# Reading a minibinder's interface with an Orf3-like domain

The starting design is a 68-residue minibinder whose two helices lie across a largely hydrophobic patch on its target, a plasmid pRiA4b Orf3-like domain-containing protein from a Bacteroidota bacterium. Every structure and binding effect described here is computed, and none has been measured.

Target sequence: MIYTFRLISTEADDFVRDMEIGAGNSFLTFHTGIQKALRYDPSQLASFFLCDNEWNRLKEITLLDMYGEEKMHTLTMQEAIISHYVSSKGDKLQYLFDFFSDRALFIELVDTEPAGDPLAPPFVIREKGIPPQQIVMDVLSGDVQDFAETDNDDDIDDEDLLIDPDDLERL

Starting binder: SRRARREHQRKVDQYRDRLRRFQPALQNYERKVAATNASGASRDLLVSTRRVLATSVAQLRELLAQLN

The two are predicted to dock like this:
Amino acid sequence: MIYTFRLISTEADDFVRDMEIGAGNSFLTFHTGIQKALRYDPSQLASFFLCDNEWNRLKEITLLDMYGEEKMHTLTMQEAIISHYVSSKGDKLQYLFDFFSDRALFIELVDTEPAGDPLAPPFVIREKGIPPQQIVMDVLSGDVQDFAETDNDDDIDDEDLLIDPDDLERL
Amino acid sequence: SRRARREHQRKVDQYRDRLRRFQPALQNYERKVAATNASGASRDLLVSTRRVLATSVAQLRELLAQLN
Repeated sequence: MIYTFRLISTEADDFVRDMEIGAGNSFLTFHTGIQKALRYDPSQLASFFLCDNEWNRLKEITLLDMYGEEKMHTLTMQEAIISHYVSSKGDKLQYLFDFFSDRALFIELVDTEPAGDPLAPPFVIREKGIPPQQIVMDVLSGDVQDFAETDNDDDIDDEDLLIDPDDLERL
Repeated sequence: SRRARREHQRKVDQYRDRLRRFQPALQNYERKVAATNASGASRDLLVSTRRVLATSVAQLRELLAQLN
């Protein structure tokens, strides 16, 4: 079974990647495919999140087991198989590529092909636009990615005027 | 603004907590790389993990420096 994932960004309106991958691959293989396709630095920390249909983050799938000591709740990319967590068109993920600044790609399962190698490597079948810059080291910019959440300098308590950037329309 | 100051302090606390976890992990992997007699894939895994940890520590230090 081959999955086709669509990758989009809230930071780069014309950015789209459609990536095929065998559904029996690990999330580590998927991560490596994304890194190569976007020419990202592989020394950077990253995570996947399983999401609900409203893009809320549910379960983290981490690149490294940084919590190994408290650990048994940690799911790593190396051990997680894609088809064990993603099975239906419309299933949603986030890929956190700028880990400490909480900047992510938005990923949707857009197609499944029952016939095909379940271990087929990642392969980009459609691409448009320039990917977002992987790392932005400007913590004082309220504009980096905190579009809606940090748009209020108006001294209100920290939850009242938030705009959810996850409501962005899919490409 | 009060919201901006609360968010700033939240980021400071978050980065400090992560650095507290990442620094010992980096030191542990530095020892593992220095002590290994392994070669090939086993050594490559240790080296790549150390590299990600070192990059992460450097990023956290830079982010904290910008906040102070």

Both helices meet target Phe100. The second also runs from target Ser43 and Leu64 to Met137 and Val139, while the first begins near the target's acidic tail. All mutations are in the binder.

## S1Y, L60M and Q66D

Ser1 grazes target Asp153 to Asp155, Leu60 rests on target Phe100, and Gln66 hydrogen-bonds to the backbone of target Met137 and Val139. True or false: this mutant would outperform the starting design.

Prediction: False, it would fall far short. No reliable pose emerges. Aspartate cannot donate glutamine's hydrogen bonds, which may contribute, though any of the three mutations could be responsible.

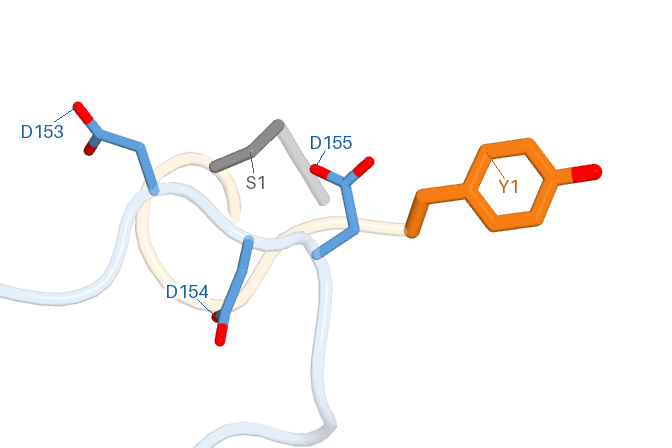
S1Y, laid onto the earlier pose near target Asp153 to Asp155, with the old side chain gray, the new one orange and target residues blue. The close-ups each come from a single predicted structure, whose polar contacts are dashed; only those that persist from model to model count as bonds in the text.

## Q59L and L63Y

Gln59 hydrogen-bonds to target Gln44 and touches Phe100 and Met137. Binder Leu63 lies against target Phe100, Met137 and Val139. What do these mutations do to binding?

Prediction: They weaken it greatly. The binder cannot be placed with confidence, so contacts offer no explanation.

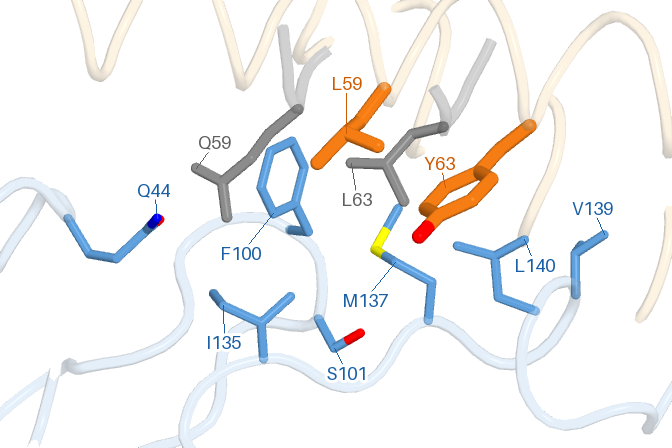
L63Y and Q59L near target Gln44, Phe100, Met137 and Val139.

## R10A and L67F

Arg10 has no lasting target contact, and Leu67 leans on target Val139. How would you rate this pair for binding?

Prediction: Neutral, most likely. Ala10 stays free, Phe67 meets target Leu140 instead, and binder Leu63 leaves target Phe100 as the pose shifts. The ring seems to trade contacts without gain, so the starting design stays.

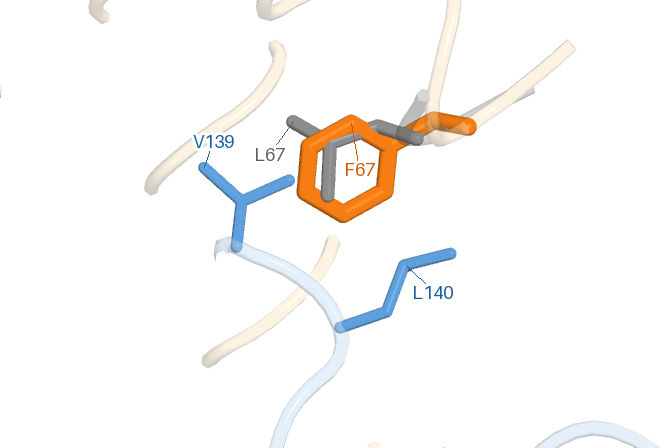
L67F by target Val139 and Leu140, with the old binder laid onto the new pose.

## R2V and F22L

The backbone of Arg2 hydrogen-bonds to target Asp155, while Phe22 nestles among target Leu45, Met66 and Phe100. True or false: this mutant would bind better than the starting design.

Prediction: False, it would do far worse. No dependable pose is found. Leucine may underfill the ring's space, although losing a positive charge near the acidic tail could also matter.

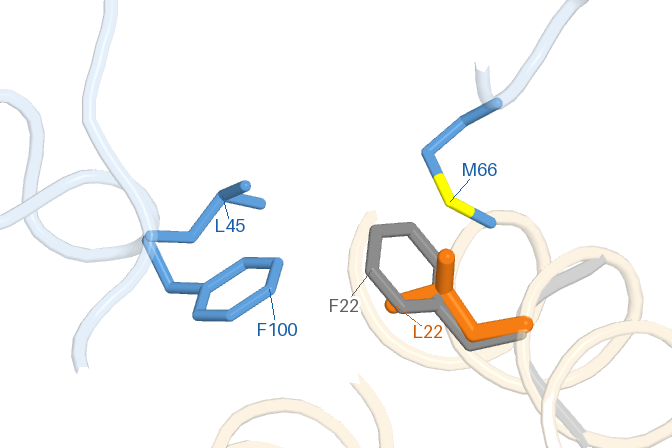
F22L, laid onto the earlier pose among target Leu45, Met66 and Phe100.

## R51S and Q66K

Arg51 lies against target Ser43, and Gln66 bonds to the target backbone while touching Val139. What happens to binding?

Prediction: It weakens sharply, and the placement becomes uncertain. Serine may be too short to reach, or lysine's charge may suit its hydrophobic neighbors poorly.

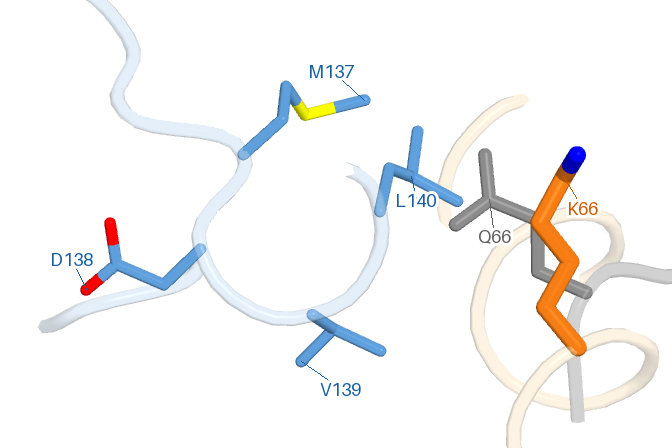
Q66K beside target Met137 to Leu140.

## R18L, F22E and L60E

Arg18, Phe22 and Leu60 all touch target Phe100, with Phe22 also reaching Leu45 and Met66. Rate this combination for binding.

Prediction: Very harmful, most likely. No convincing pose forms. Burying charge is costly, so glutamates on this oily surface are plausible culprits.

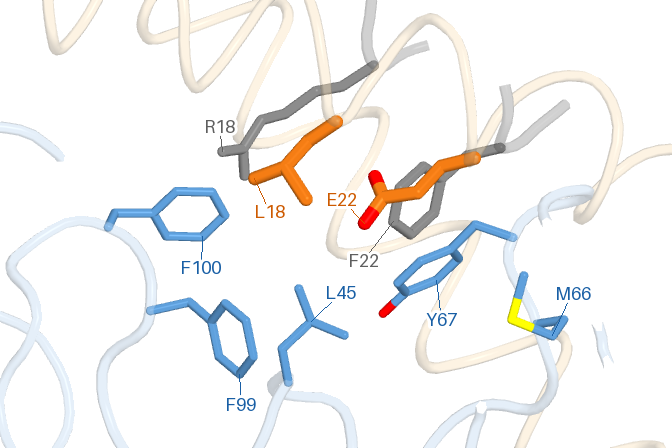
F22E and R18L near target Leu45, Met66 and Phe100.

## R3L and L67T

Arg3 skims target Thr150, Asp155 and Glu159, and Leu67 touches target Val139. True or false: this mutant would beat the starting design.

Prediction: False, it would underperform. Leu3 finds no regular partner, and Thr67 meets target Leu140. The pose shifts, costing Gln59 its bond to target Gln44 and binder Leu63 its contact with target Phe100. Reduced charge attraction or a smaller hydrophobic surface could be responsible.

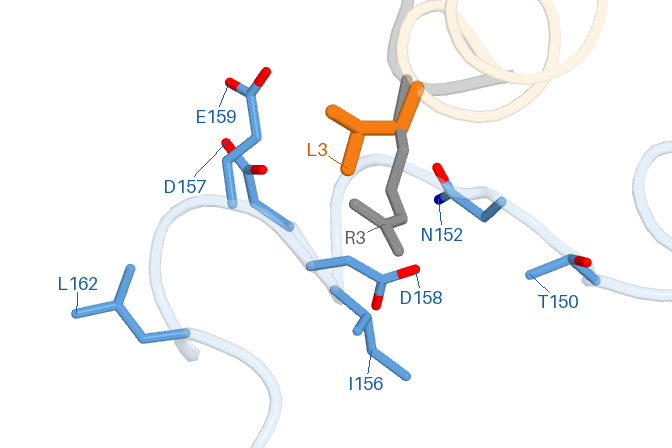
R3L near target Thr150, Asp157 and Glu159.

## R43K, V52T and L63Y

Arg43 has no persistent target contact. Val52 sits among target Ser43, Leu45 and Leu64, and binder Leu63 touches target Phe100, Met137 and Val139. What does this trio do to binding?

Prediction: It weakens binding severely, leaving no trustworthy pose. Threonine's hydroxyl may be unwelcome between leucines, but its effect cannot be separated from the others.

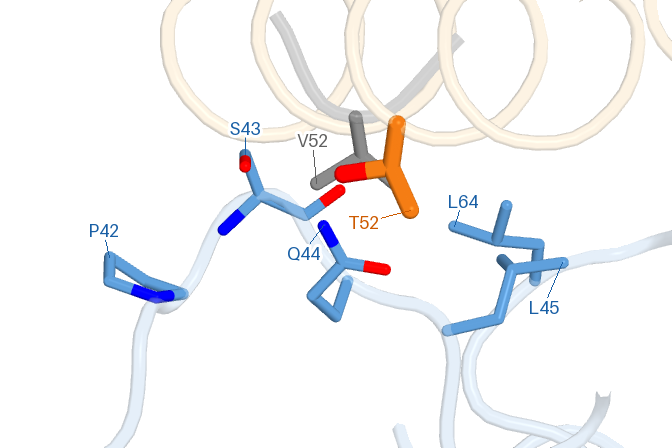
V52T among target Ser43, Leu45 and Leu64.

## Y15F and R18Y

Tyr15 hydrogen-bonds to the backbone of target Phe100, and Arg18 lies against that residue. How does this pair rate for binding?

Prediction: Beneficial, most likely. Phe15 gives up the hydrogen bond and settles against target Phe100, while Tyr18 contacts both Phe99 and Phe100. Rings meeting rings probably bury more hydrophobic surface. Both mutations are carried forward in the best design so far.

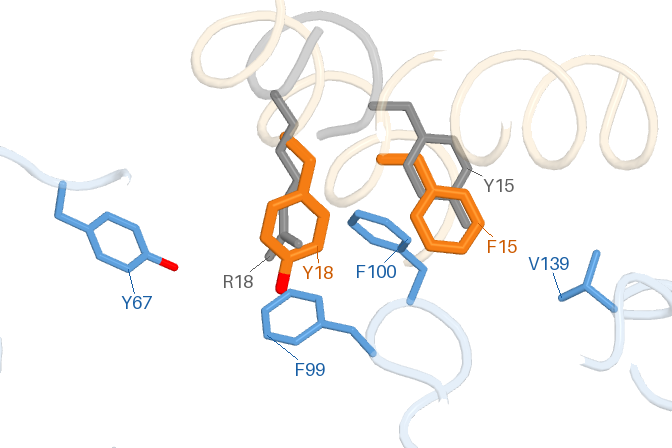
R18Y and Y15F near target Phe99 and Phe100.

## Q27E, V52I and Q59L

Gln27 makes no stable target contact. Val52 touches target Ser43, Leu45, Leu63 and Leu64, while Gln59 bonds to target Gln44 beside Phe100 and Met137. True or false: this mutant would outperform the best design so far.

Prediction: True, it would. Glu27 stays free, Ile52 keeps valine's partners, and Leu59 trades the hydrogen bond for contact with target Ile135. Gln66 gains contact with target Met137, though binder Leu63 loses target Phe100. Fuller hydrophobic packing probably explains the gain, and all three mutations are kept.

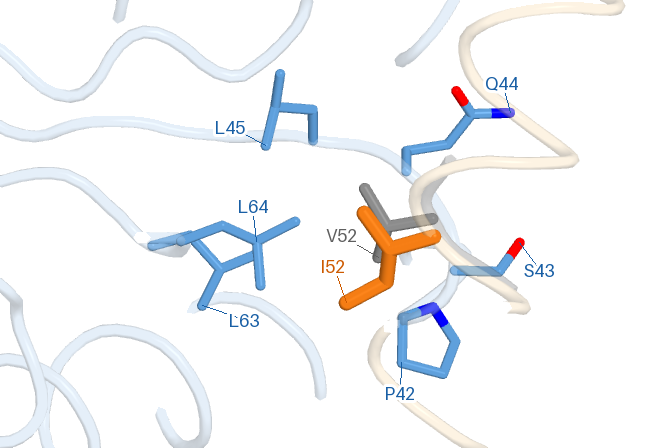
V52I among target Ser43, Leu45, Leu63 and Leu64.

## Q14R and R51E

Gln14 has no regular target partner, and Arg51 rests on target Ser43. What do these changes do to binding?

Prediction: They weaken it. Arg14 only brushes target Phe100, and Glu51 scarcely reaches target Ser43. Gln66 gains target Val139, but Leu67 loses target Leu140. The shorter side chain at 51 may cover too little.

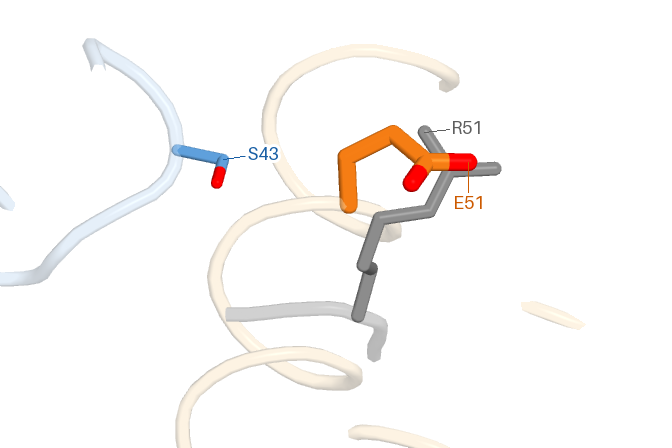
R51E beside target Ser43.

## H8Y, L63Y and Q66L

His8 touches target Leu140, binder Leu63 touches target Met137 and Val139, and Gln66 touches target Met137. Rate these mutations for binding.

Prediction: Neutral, most likely, so none is kept. Tyr63 adds contact with target Phe100 and a hydrogen bond to the backbone of Val136, and Leu66 retains target Met137. However, the pose shifts, Tyr8 merely grazes target Leu140, and Leu59 leaves target Phe100. Gains and losses appear to cancel.

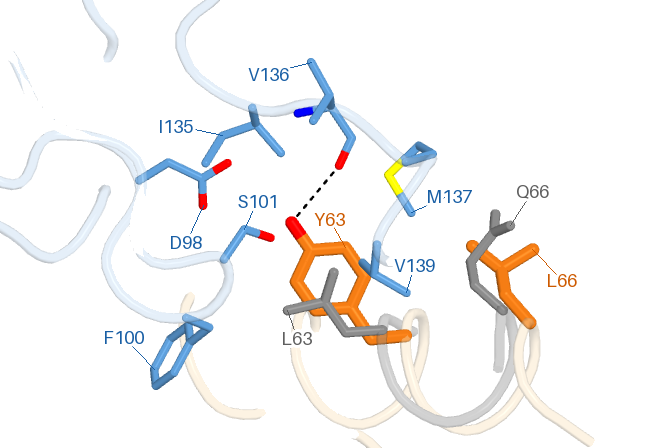
L63Y and Q66L near target Phe100, Val136, Met137 and Val139.

## Q14R, S42D and L63Y

Neither Gln14 nor Ser42 holds onto the target, while binder Leu63 meets target Met137 and Val139. True or false: this mutant would improve on the best design so far.

Prediction: False, it would trail badly. Tyr63 again bonds to target Val136, and Leu59 again loses target Phe100. Gln66 moves from target Met137 to Val139, Arg14 brushes target Phe100, and Asp42 stays free. These contacts do not explain so large a drop.

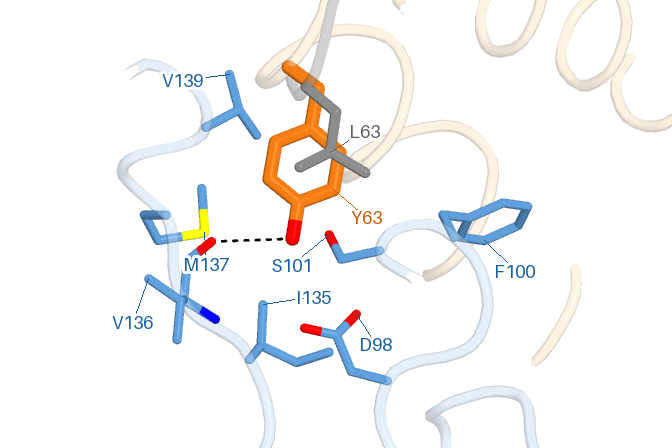
L63Y near target Phe100, Val136 and Met137.

## Y29F, E62A and L63Y

Tyr29 lacks a consistent target contact. Glu62 and binder Leu63 both touch target Met137, the latter also Val139. What becomes of binding?

Prediction: Nothing notable; it holds steady, and the mutant is set aside. Phe29 stays free and Tyr63 bonds to target Val136, but Ala62 hardly reaches target Met137. As the pose shifts, Leu59 and Gln66 lose that methionine, and Leu59 also loses target Phe100. Tyrosine seems to make its bond at a neighbor's expense.

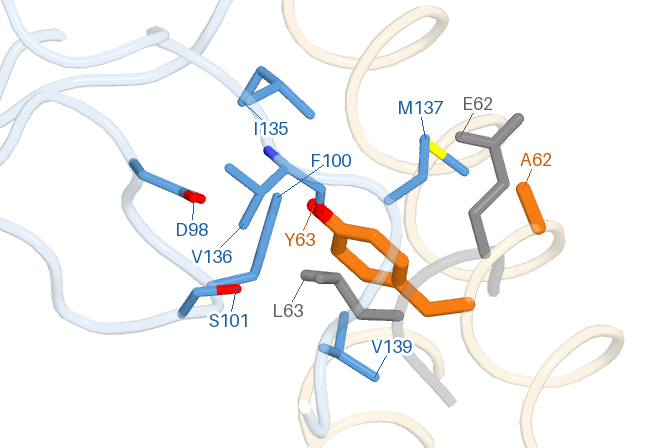
L63Y and E62A near target Val136, Met137 and Val139.

## R2K, R21K and L59G

Arg2 forms a salt bridge with target Asp155, Arg21 hydrogen-bonds to target Tyr67, and Leu59 touches target Phe100, Ile135 and Met137. How would you rate this set for binding?

Prediction: Strongly harmful, most likely. Lys2 pairs with target Asp154 instead, Lys21 touches target Tyr67 without the bond, and Gly59 loses all of leucine's contacts. Glycine is the leading suspect, since it leaves a gap and tends to destabilize helices.

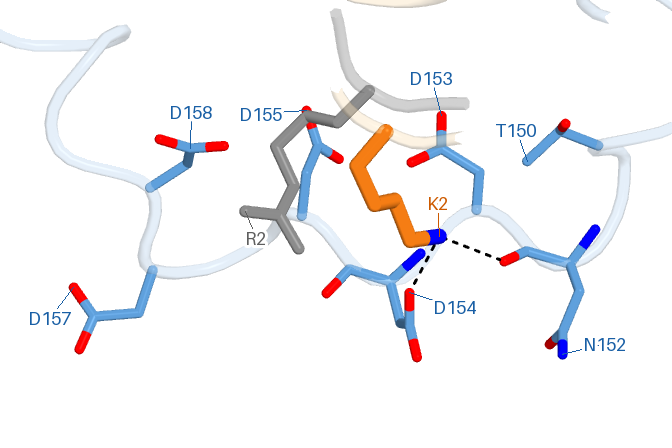
R2K near target Asp154 and Asp155.

## T49M, T55H and Q66M

Thr49 touches target Leu64, Thr55 hydrogen-bonds to target Ser43, and Gln66 rests on target Met137. True or false: these larger side chains would bind better.

Prediction: False, they would underperform. Met49 adds target Leu63, His55 bonds to target Gln44 instead, and Met66 moves to target Leu140. The first helix gains contacts, but Arg51 loses target Ser43, and Leu59 loses target Ile135 and Met137. Those losses apparently outweigh the gains.

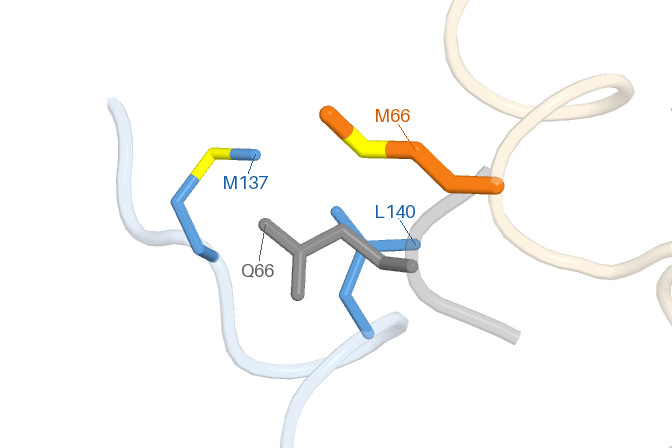
Q66M near target Met137 and Leu140.

## R5E, R21K and L59F

Arg5 has no fixed target partner, Arg21 bonds to target Tyr67, and Leu59 meets target Phe100, Ile135 and Met137. What is the effect on binding?

Prediction: It weakens greatly. The pose shifts, yet Lys21 and Phe59 keep the same partners and Glu5 stays free, so contacts leave the loss unexplained. The ring may be too bulky, or glutamate may repel the target's acidic tail.

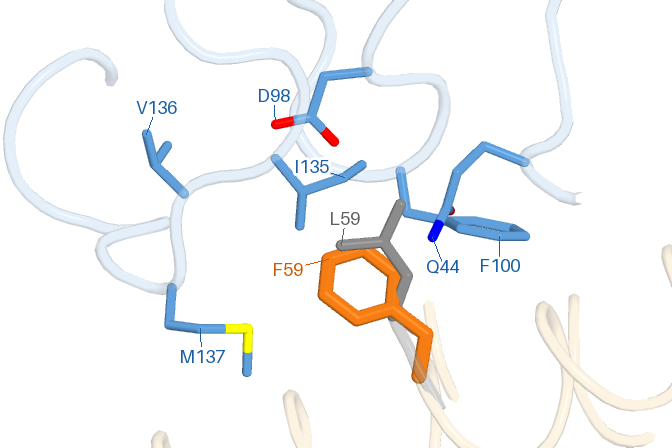
L59F among target Phe100, Ile135 and Met137.

## I52V and L59Q

Ile52 touches target Ser43, Leu45, Leu63 and Leu64, and Leu59 touches target Phe100, Ile135 and Met137. Rate a return to the original residues for binding.

Prediction: Harmful, most likely. Val52 keeps the same partners, but Gln59 misses target Ile135, and Gln66 loses target Met137. His8 and binder Leu63 gain target Phe147 and Phe100, respectively. Because Glu27 remains, the result supports the Ile52 and Leu59 pair without separating its members.

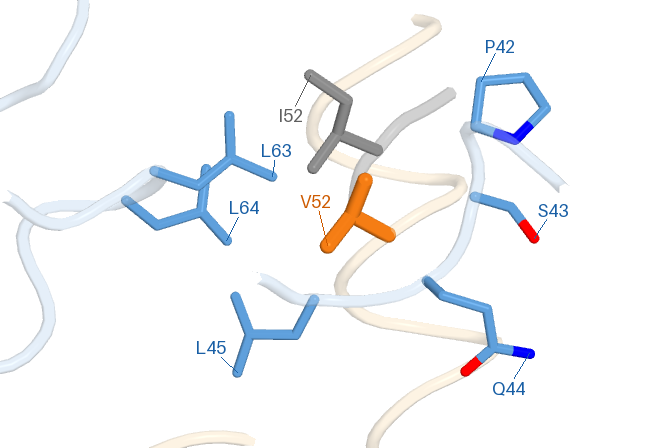
I52V among target Ser43, Leu45, Leu63 and Leu64.

## Y18I and E62W

Tyr18 lies across target Phe99 and Phe100, and Glu62 touches target Met137. True or false: this mutant would surpass the best design so far.

Prediction: False, it would fall far behind, with no credible pose. Isoleucine may not span both target rings, or tryptophan may crowd the methionine.

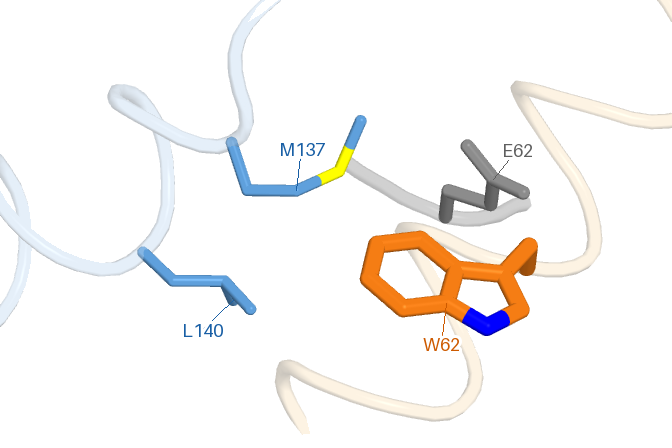
E62W near target Met137 and Leu140.

## What this target wants from a binder

The best design overall carries Y15F, R18Y, Q27E, V52I and Q59L. Its modelled interface is confident, and its predicted binding is far better than the starting design's.

Final binder: SRRARREHQRKVDQFRDYLRRFQPALENYERKVAATNASGASRDLLVSTRRILATSVALLRELLAQLN

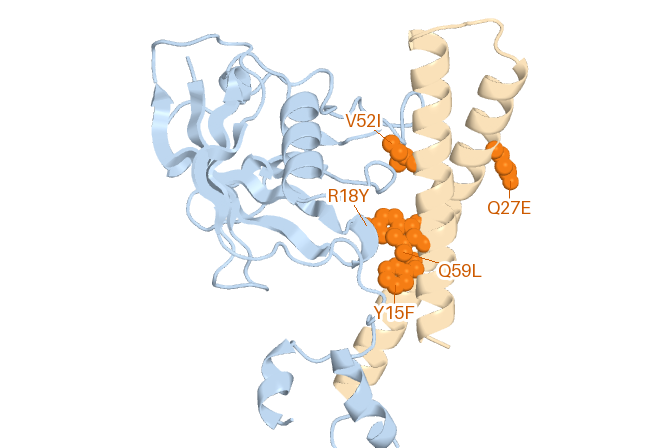
The final complex, with the target pale blue, the binder pale orange and the changed side chains as orange spheres.

The predictions favor a hydrophobic surface centered on target Phe100, with aromatic binder residues at 15, 18 and 22 and leucine at 60. Along the second helix, they favor medium aliphatic side chains: Ile52 against target Leu45, Leu63 and Leu64, Leu59 against target Phe100, Ile135 and Met137, and leucines at 63 and 67 by target Val139. Around the rim, the best design retains Arg2 at target Asp155, Arg21 at target Tyr67, Arg51 and Thr55 at target Ser43, and Gln66 at target Met137.

The predictions disfavor mutants with charge at 22, 60 or 66, a missing ring at 18 or 22, or glycine or phenylalanine at 59. Tyrosine at 63 never appears in an improved mutant, even when it adds a hydrogen bond. Since every mutant combines changes, these preferences are inferences about individual positions.